Researcher: The target is a BrnT family toxin from Pseudomonadota, and we're discussing a 90-residue minibinder against it.
Target sequence: MDYIKKKEFEWDEDKNSKCKKLRGFQFKDITNAFLDPHRCITPDTRHDYGEERFELLAKHDEILFVVIYTFREEAIRIISARKANEREKKRYKNHAHYG
Starting binder, our first working design: QKKKFSKSVAEKAINLLKRLDEANEKYEDGDEEFDELIKIAKQLLEMLREEGGLSDEIVDKQYTKLEKENIIDEVIEFAMDFIFDNAEEQ

Backbone model:
């Protein structure tokens, strides 16, 4: 928690713009999801990215988001973000219920 | 090499992309709902092949991703990048 509060966020502005065009929100709008005490974080191992990537499943303003991110020297870099689907909402609810 | 979409192609592509993204957001467990996602994804990829200049090789790579439930969001991210890079801006 304290580590995340001290970090800045960064992203590719082209990706941010496309997210806004398609999904109606910007990455800056959902950075508070990283502070969700019930957040689920798992490694993103779908590919060899040449860096460690993570999936955040977390709430911002009662909406559940899935955020792919990585760590940079002085920032959390947001790679992509979308709203969670119903399967992911069930996963979050089960996690939050037990822990 | 660089080919921008006509306004008509851009509107079709963006509409299908929005449909796919919305269907993925509403997806619950179930073969019927997964089949619907795959149907929309295939419609989008074929439209991009036929009208959007997407090569057969790239389309085939995206088709292999549709074999797995947890990778459909990668197809969406690819399509989002391709479509908005090629949408007409006048």
């Amino acid at each position: 928690m304290d580590y995340i509060k001290k970090k800045e966020f960064e992203w590719d502005e082209d990706k941010n713009s496309k997210c806004k065009k398609l999904r109606g929100f910007q990455f800056k709008d959902i950075t508070n999801a990283f502070l969700d005490p019930h957040r689920c974080i798992t490694p993103d191992t779908r590919h060899d990215y040449g860096e460690e990537r993570f999936e955040l499943l977390a709430k911002h303003d009662e909406i559940l988001f899935v955020v792919i991110y990585t760590f940079r020297e002085e920032a959390i870099r947001i790679i992509s973000a979308r709203k969670a689907n119903e399967r992911e909402k069930k996963r979050y609810k089960n996690h939050a219920h037990y822990g | 090499q660089k080919k921008k979409f006509s306004k008509s192609v851009a509107e079709k592509a963006i509409n299908l992309l929005k449909r796919l993204d919305e269907a993925n957001e509403k997806y619950e467990d179930g073969d019927e709902e997964f089949d619907e996602l795959i149907k929309i994804a295939k419609q989008l990829l074929e439209m991009l092949r036929e009208e959007g200049g997407l090569s057969d090789e790239i389309v085939d790579k995206q088709y292999t991703k549709l074999e797995k439930e947890n990778i459909i969001d990668e197809v969406i991210e690819f399509a989002m990048d391709f479509i908005f890079d090629n949408a007409e801006e006048q």
Modeller: Keep in mind that both the complexes and the binding outcomes here are computed, not measured.

Researcher: What do K to Y at position 18 and E to N at position 28 do to binding?

Modeller: Together they are predicted to weaken it greatly, so the working design stays. K18, on the binder's first helix, only grazes the target's K21 and L22; Y18 rests on L22 and hydrogen-bonds to the backbone of K21. In the following loop, E28 sits against the target's E86, a like charge. N28 keeps a backbone bond there and touches A84 and N85. Nearby, the binder's D29 loses its salt bridge to the target's R87. That lost charge pairing may contribute, but the two mutations aren't separated.

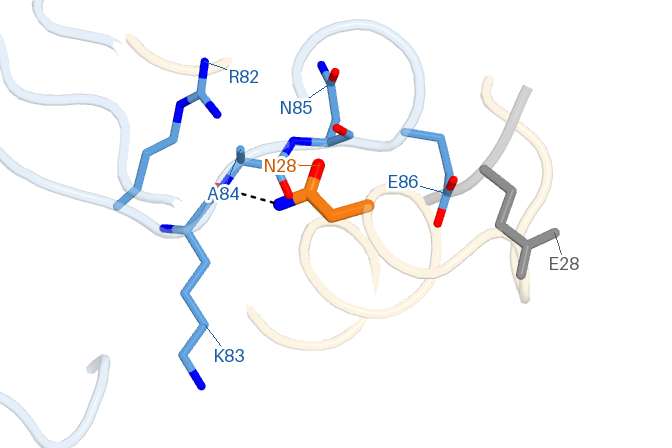
E to N at position 28, with the old side chain gray, the new one orange and the target's R82, K83, A84, N85 and E86 blue. The close-ups each come from a single predicted structure, whose polar contacts are dashed; some don't hold up in repeat predictions, and the text doesn't count them.

Researcher: Is the binder a worse one after I to M at position 72 and D to P at position 73?

Modeller: Yes, it is predicted to bind far worse, and the working design is unchanged. Both positions are on the fourth helix. I72 has no steady target contact, while D73 forms salt bridges with the target's R46 and R82. The mutant has no reliable predicted placement, so its new contacts can't be read. Proline disfavors the middle of a helix and carries no charge for those arginines, which makes D73P the likelier culprit, though that is an inference.

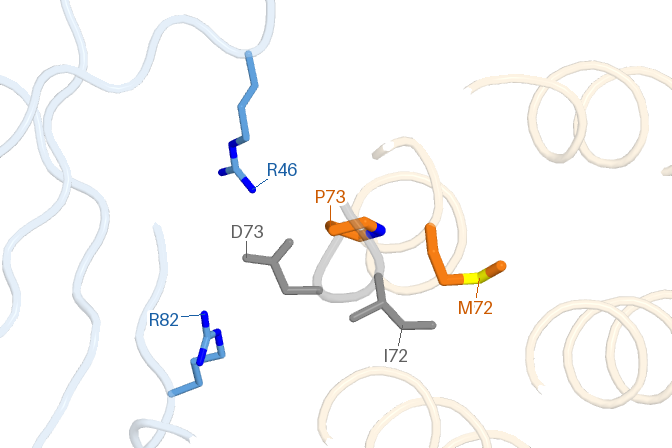
I to M at position 72 and D to P at position 73, with the target's R46 and R82.

Researcher: Would a mutant with E to H at position 25 and E to K at position 77 bind more weakly than the working design, or more strongly?

Modeller: Much more weakly, by prediction; we keep the working design. On the first helix, E25 lies against the target's K83. On the fourth, E77 pairs with the target's R23. Again the mutant isn't placed dependably. K77 would put a positive charge where a negative one met R23, a plausible cause, but H25 changes at the same time.

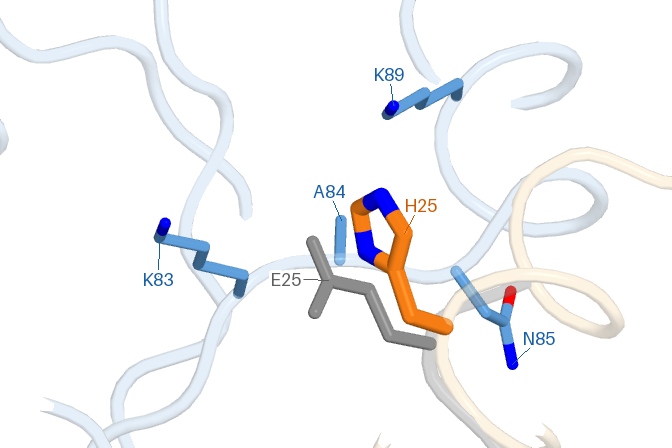
E to H at position 25, with the target's K83, A84, N85 and K89.

Researcher: Tell me if N to D at position 70 plus F to W at position 84 compromises binding.

Modeller: Yes, binding is predicted to be badly compromised, and neither mutation is kept. Both residues are on the fourth helix. N70 is only marginally in touch with the target's R46, but F84 rests on K18, K21 and L22. The mutant's position on the target is uncertain. Tryptophan is still aromatic but larger, so it may not fit the space F84 fills; the contacts can't confirm that.

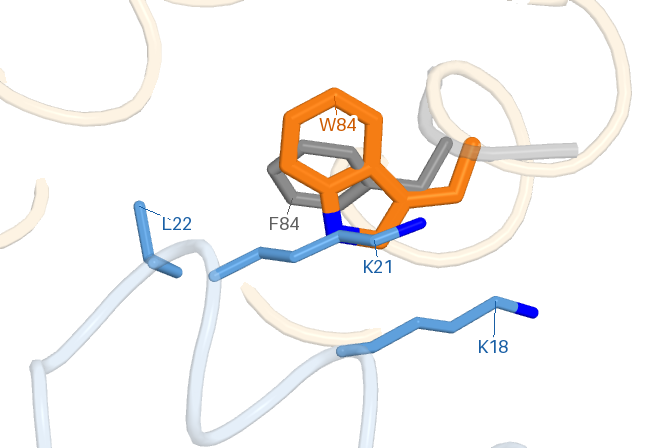
F to W at position 84, with the target's K18, K21 and L22.

Researcher: Should N to Q at position 24, E to K at position 25 and F to E at position 84 be considered a downgrade?

Modeller: Yes, a large one as predicted, so the working design remains. N24 hardly meets the target's N85, and E25 lies against K83. K25 would set positive beside positive. E84 could suit the target's lysines, but it gives up the nonpolar surface that F84 offers L22. With three mutations and no trustworthy pose, the blame can't be divided.

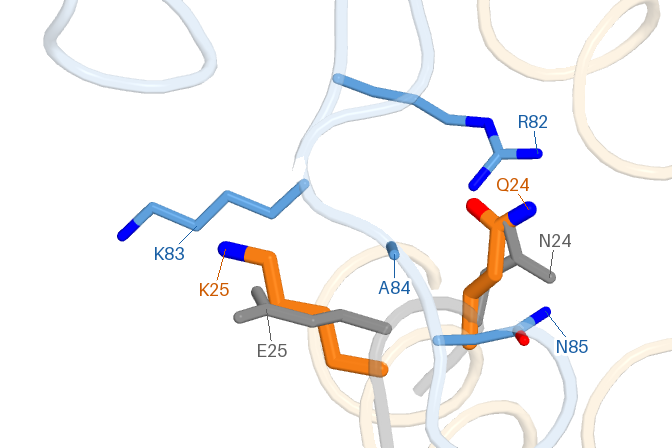
N to Q at position 24 and E to K at position 25, with the target's R82, K83, A84 and N85.

Researcher: What happens to binding with Y to F at position 27, E to K at position 28 and D to N at position 73?

Modeller: Nothing notable; predicted binding holds steady, and the working design isn't replaced. In the loop, F27 keeps the backbone bond to the target's E86, which doesn't need tyrosine's hydroxyl. K28 still lies against E86, now without the like charge. On the fourth helix, N73 loses the salt bridges to R46 and R82 but hydrogen-bonds to R82. That retained polar contact may soften the loss of charge.

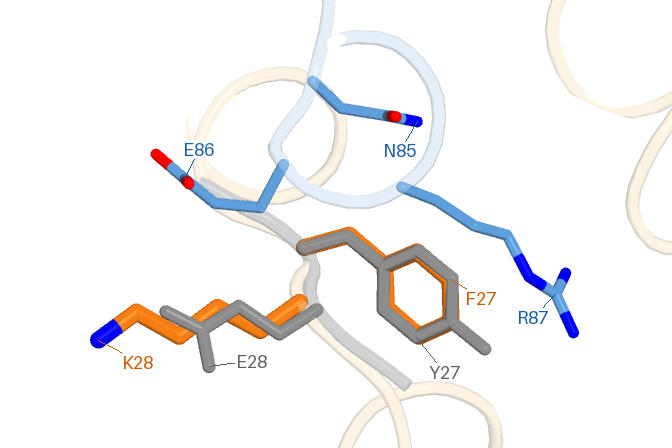
Y to F at position 27 and E to K at position 28, with the target's N85, E86 and R87.

Researcher: Is the mutant with D to Y at position 21, Y to K at position 27 and E to L at position 77 a worse binder than the working design?

Modeller: Yes, far worse by prediction, and it is set aside. D21, on the first helix, and E77, on the fourth, both pair with the target's R23. Y21 and L77 remove both negative charges, which probably matters. K27 changes the loop residue whose backbone bonds to E86. There is no dependable pose to show which change hurts most.

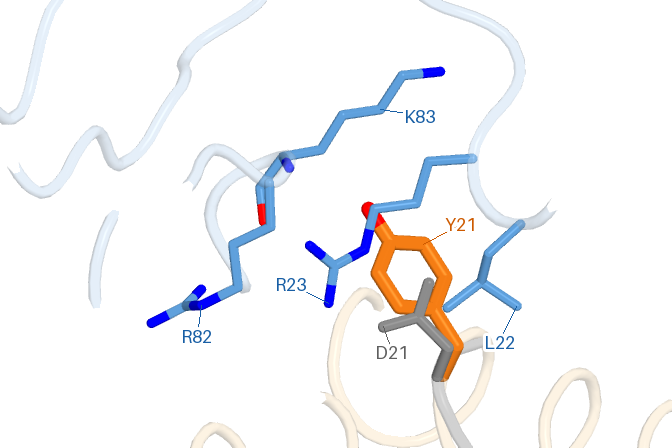
D to Y at position 21, with the target's L22, R23, R82 and K83.

Researcher: Would D to W at position 29 with M to Y at position 80 make binding weaker or stronger?

Modeller: Much weaker, most likely, so the working design stands. In the loop, D29 has a salt bridge with the target's R87, which tryptophan can't form. On the fourth helix, M80 lies against K18 and L22, and tyrosine there is bulkier and more rigid. Either change could be responsible; the prediction doesn't settle on a placement that would tell us.

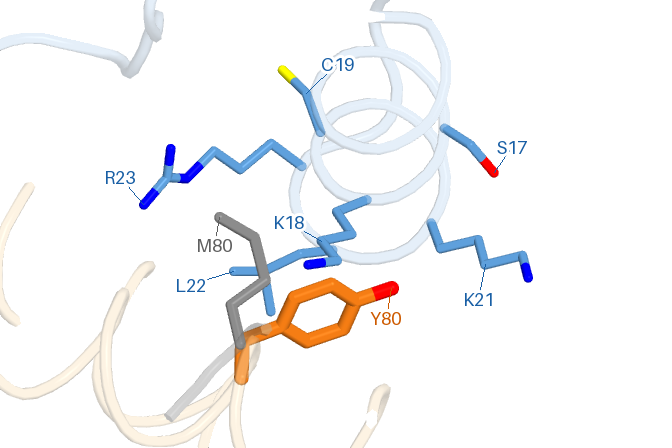
M to Y at position 80, with the target's S17, K18, C19, K21, L22 and R23.

Researcher: Tell me if L to V at position 17 and E to W at position 25 compromise binding.

Modeller: They do, severely, in the prediction; the working design is retained. Both are on the first helix. L17 touches the target's L22, and valine is a smaller nonpolar residue. W25 replaces the negative charge beside K83 with a large aromatic ring. Losing that charge is a reasonable suspect, but the mutant's contacts are unresolved.

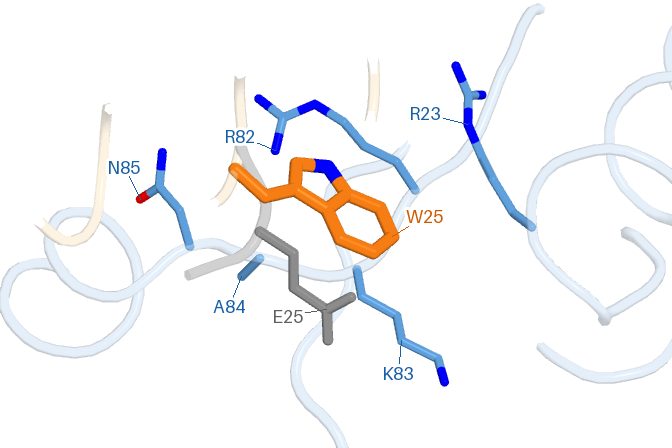
E to W at position 25, with the target's R23, R82, K83, A84 and N85.

Researcher: And L to V at position 17 with E to Q at position 74: is that a downgrade?

Modeller: Yes, a large predicted downgrade, and we don't adopt it. V17 appears again, now alongside a fourth-helix mutation. E74 forms a salt bridge with the target's R46 and a hydrogen bond with H47; glutamine is similar in size but has no charge for R46. V17 could be the common problem in these two mutants, but neither tests it alone.

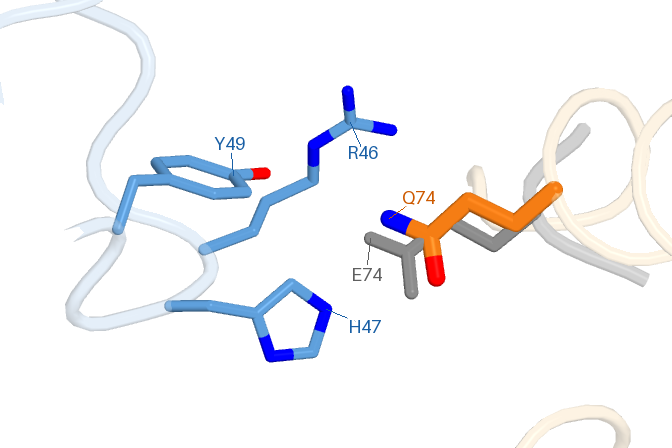
E to Q at position 74, with the target's R46, H47 and Y49.

Researcher: What do E to D at position 28, N to R at position 70 and I to Y at position 71 do?

Modeller: They are predicted to strengthen binding, so all three are carried into the working design. D28 still touches the target's E86, and R70 has no steady contact. On the fourth helix, I71 had none either, but Y71 lies across R46 and H47. E77 also gains a salt bridge with K15, while D73 loses the one with R82. The new aromatic contact is a likely contributor, though no mutant isolates it.

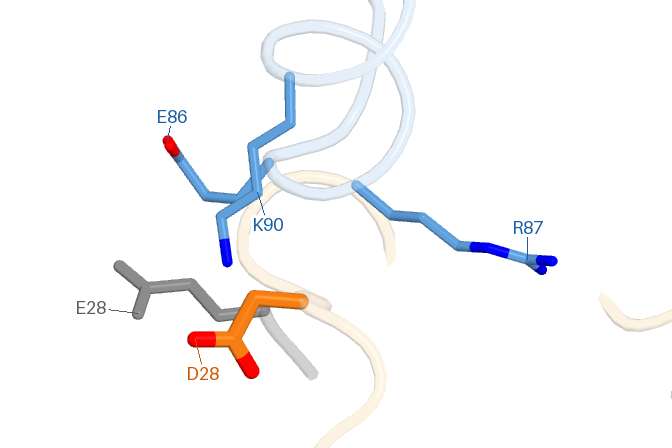
E to D at position 28, with the target's E86, R87 and K90.

Researcher: Against this new working design, is the binder worse after D to E at position 21 and I to V at position 38?

Modeller: No, it is predicted to bind about the same, so neither is adopted. E21 keeps the salt bridge with the target's R23 but no longer touches L22. Position 38, on the second helix, has no steady target contact before or after. Keeping the negative charge near R23 may be why little changes.

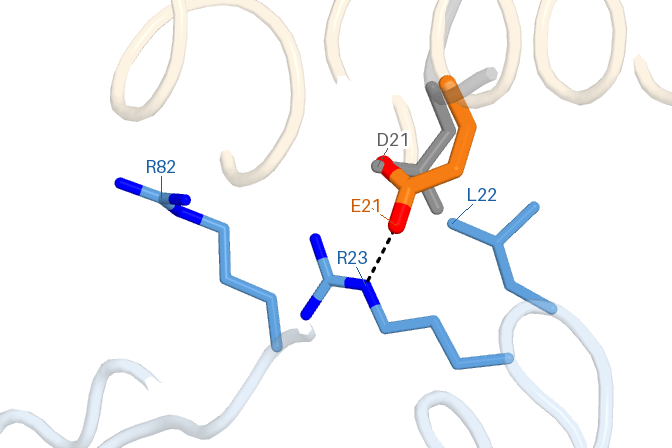
D to E at position 21, with the target's L22, R23 and R82.

Researcher: Would E to S at position 69 and D to Q at position 81 weaken binding or strengthen it?

Modeller: Probably neither; the prediction is roughly equal, and the working design continues. Both are on the fourth helix. E69 has no steady contact at this stage, and S69 hydrogen-bonds to the target's R87. Q81 gives up salt bridges with K15 and K18 but keeps a hydrogen bond to K18. E77 also loses its pairing with K15. The new polar contacts may offset the lost charge pairs.

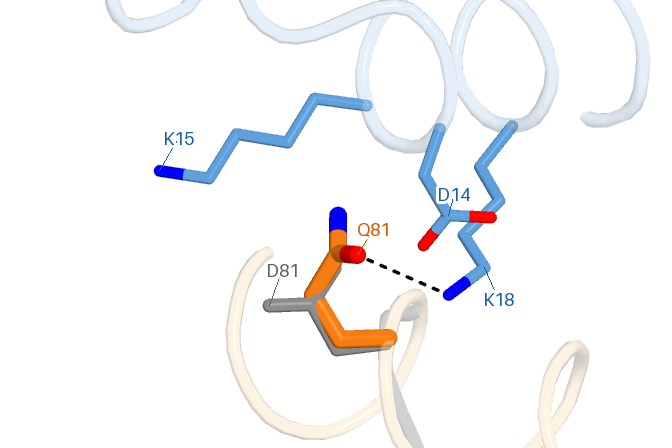
D to Q at position 81, with the target's D14, K15 and K18.

Researcher: Tell me if D to R at position 73 and E to Q at position 74 compromise binding.

Modeller: Yes, predicted binding is plainly worse, and the working design is kept. R73 loses the salt bridge with the target's R46 and sits near R82, positive beside positive, though it pairs with E88. Q74 keeps its bond to H47 but not its salt bridge with R46. In the loop, Y27's backbone bonds to E86 and R87 disappear, as does D29's salt bridge with R87. Unfavorable charge at this arginine-rich patch is a fair explanation for the pair.

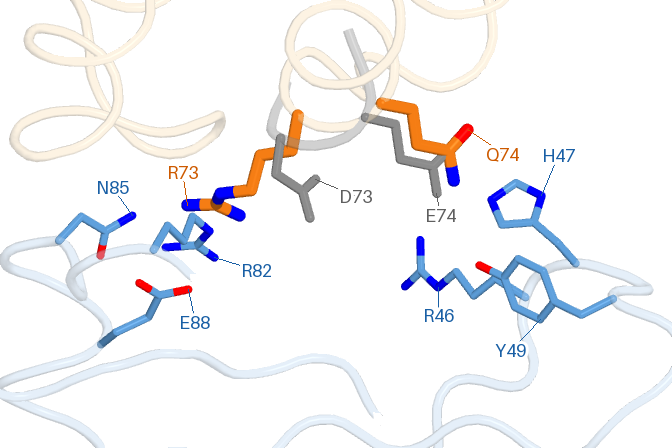
D to R at position 73 and E to Q at position 74, with the target's R46, H47, Y49, R82, N85 and E88.

Researcher: Should K to L at position 18 and E to R at position 25 count as a downgrade?

Modeller: Yes, a large one by prediction, so they go no further. L18 gains contact with the target's L22, as Y18 did, yet that doesn't rescue the mutant. R25 still touches K83, but with a positive charge in place of a negative one, and position 25 loses its backbone bond to E86. Y27's backbone bond to R87 goes too. The charge reversal is the likelier problem, though it isn't tested alone.

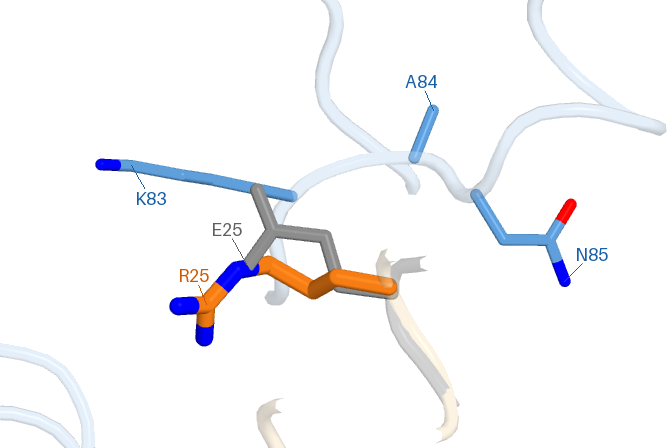
E to R at position 25, with the target's K83, A84 and N85.

Researcher: What do D to G at position 29 and E to D at position 74 do to binding?

Modeller: They are predicted to strengthen it, and both join the working design. G29 loses the loop's salt bridge with the target's R87, but E69 now forms one with that arginine. D74, shorter than glutamate with the same charge, keeps its salt bridge with R46 and its bond to H47. D73 shifts its pairing from R46 to R82. E69 may compensate for D29; the contacts don't show which mutation brings the gain.

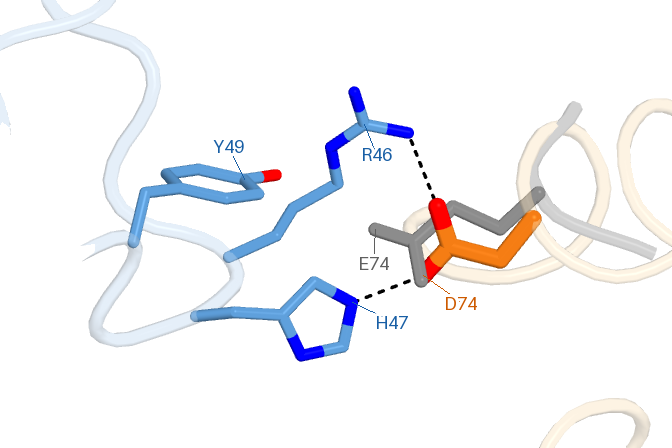
E to D at position 74, with the target's R46, H47 and Y49.

Researcher: So which design is the overall best?

Modeller: This one, predicted to bind better than the start, with D28, G29, R70, Y71 and D74.
Final binder: QKKKFSKSVAEKAINLLKRLDEANEKYDGGDEEFDELIKIAKQLLEMLREEGGLSDEIVDKQYTKLEKERYIDDVIEFAMDFIFDNAEEQ

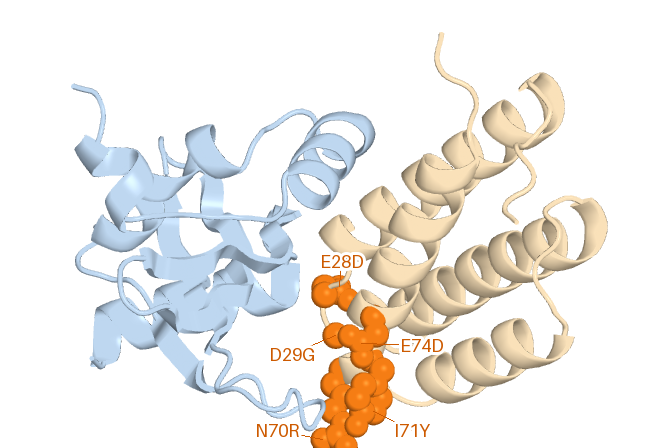
The whole final complex, with the target pale blue, the binder pale orange and the side chains that differ from the start as orange spheres.

Researcher: What does this target want from a binder?

Modeller: The predictions favor a negatively charged fourth helix facing the target's basic surface. D73 and D74 serve R82, R46 and H47; E77 serves K15 and R23; E69 can serve R87; D81 and D85 serve K15 and K18. Exact charge isn't always essential: N73 and Q81 each appear in mutants that hold steady, perhaps because they keep a polar contact. Reversing charge at 73 or 77 looks risky.

On the first helix, D21 or E21 can pair with R23. Keep E25 beside K83: H, K, W and R there all occur in much weaker mutants, though always with other changes. Around L22, keep L17, M80 and F84, since every replacement tried there accompanies a large predicted loss. Y71 is a promising aromatic contact for R46 and H47.

The loop is more forgiving. Its backbone bonds to E86 and R87 seem worth preserving, but position 28 tolerates K or D, and 29 tolerates glycine when E69 can reach R87. Avoid proline at 73, and don't expect extra contact alone to help: Y18 and L18 both touch L22 in mutants that fare far worse.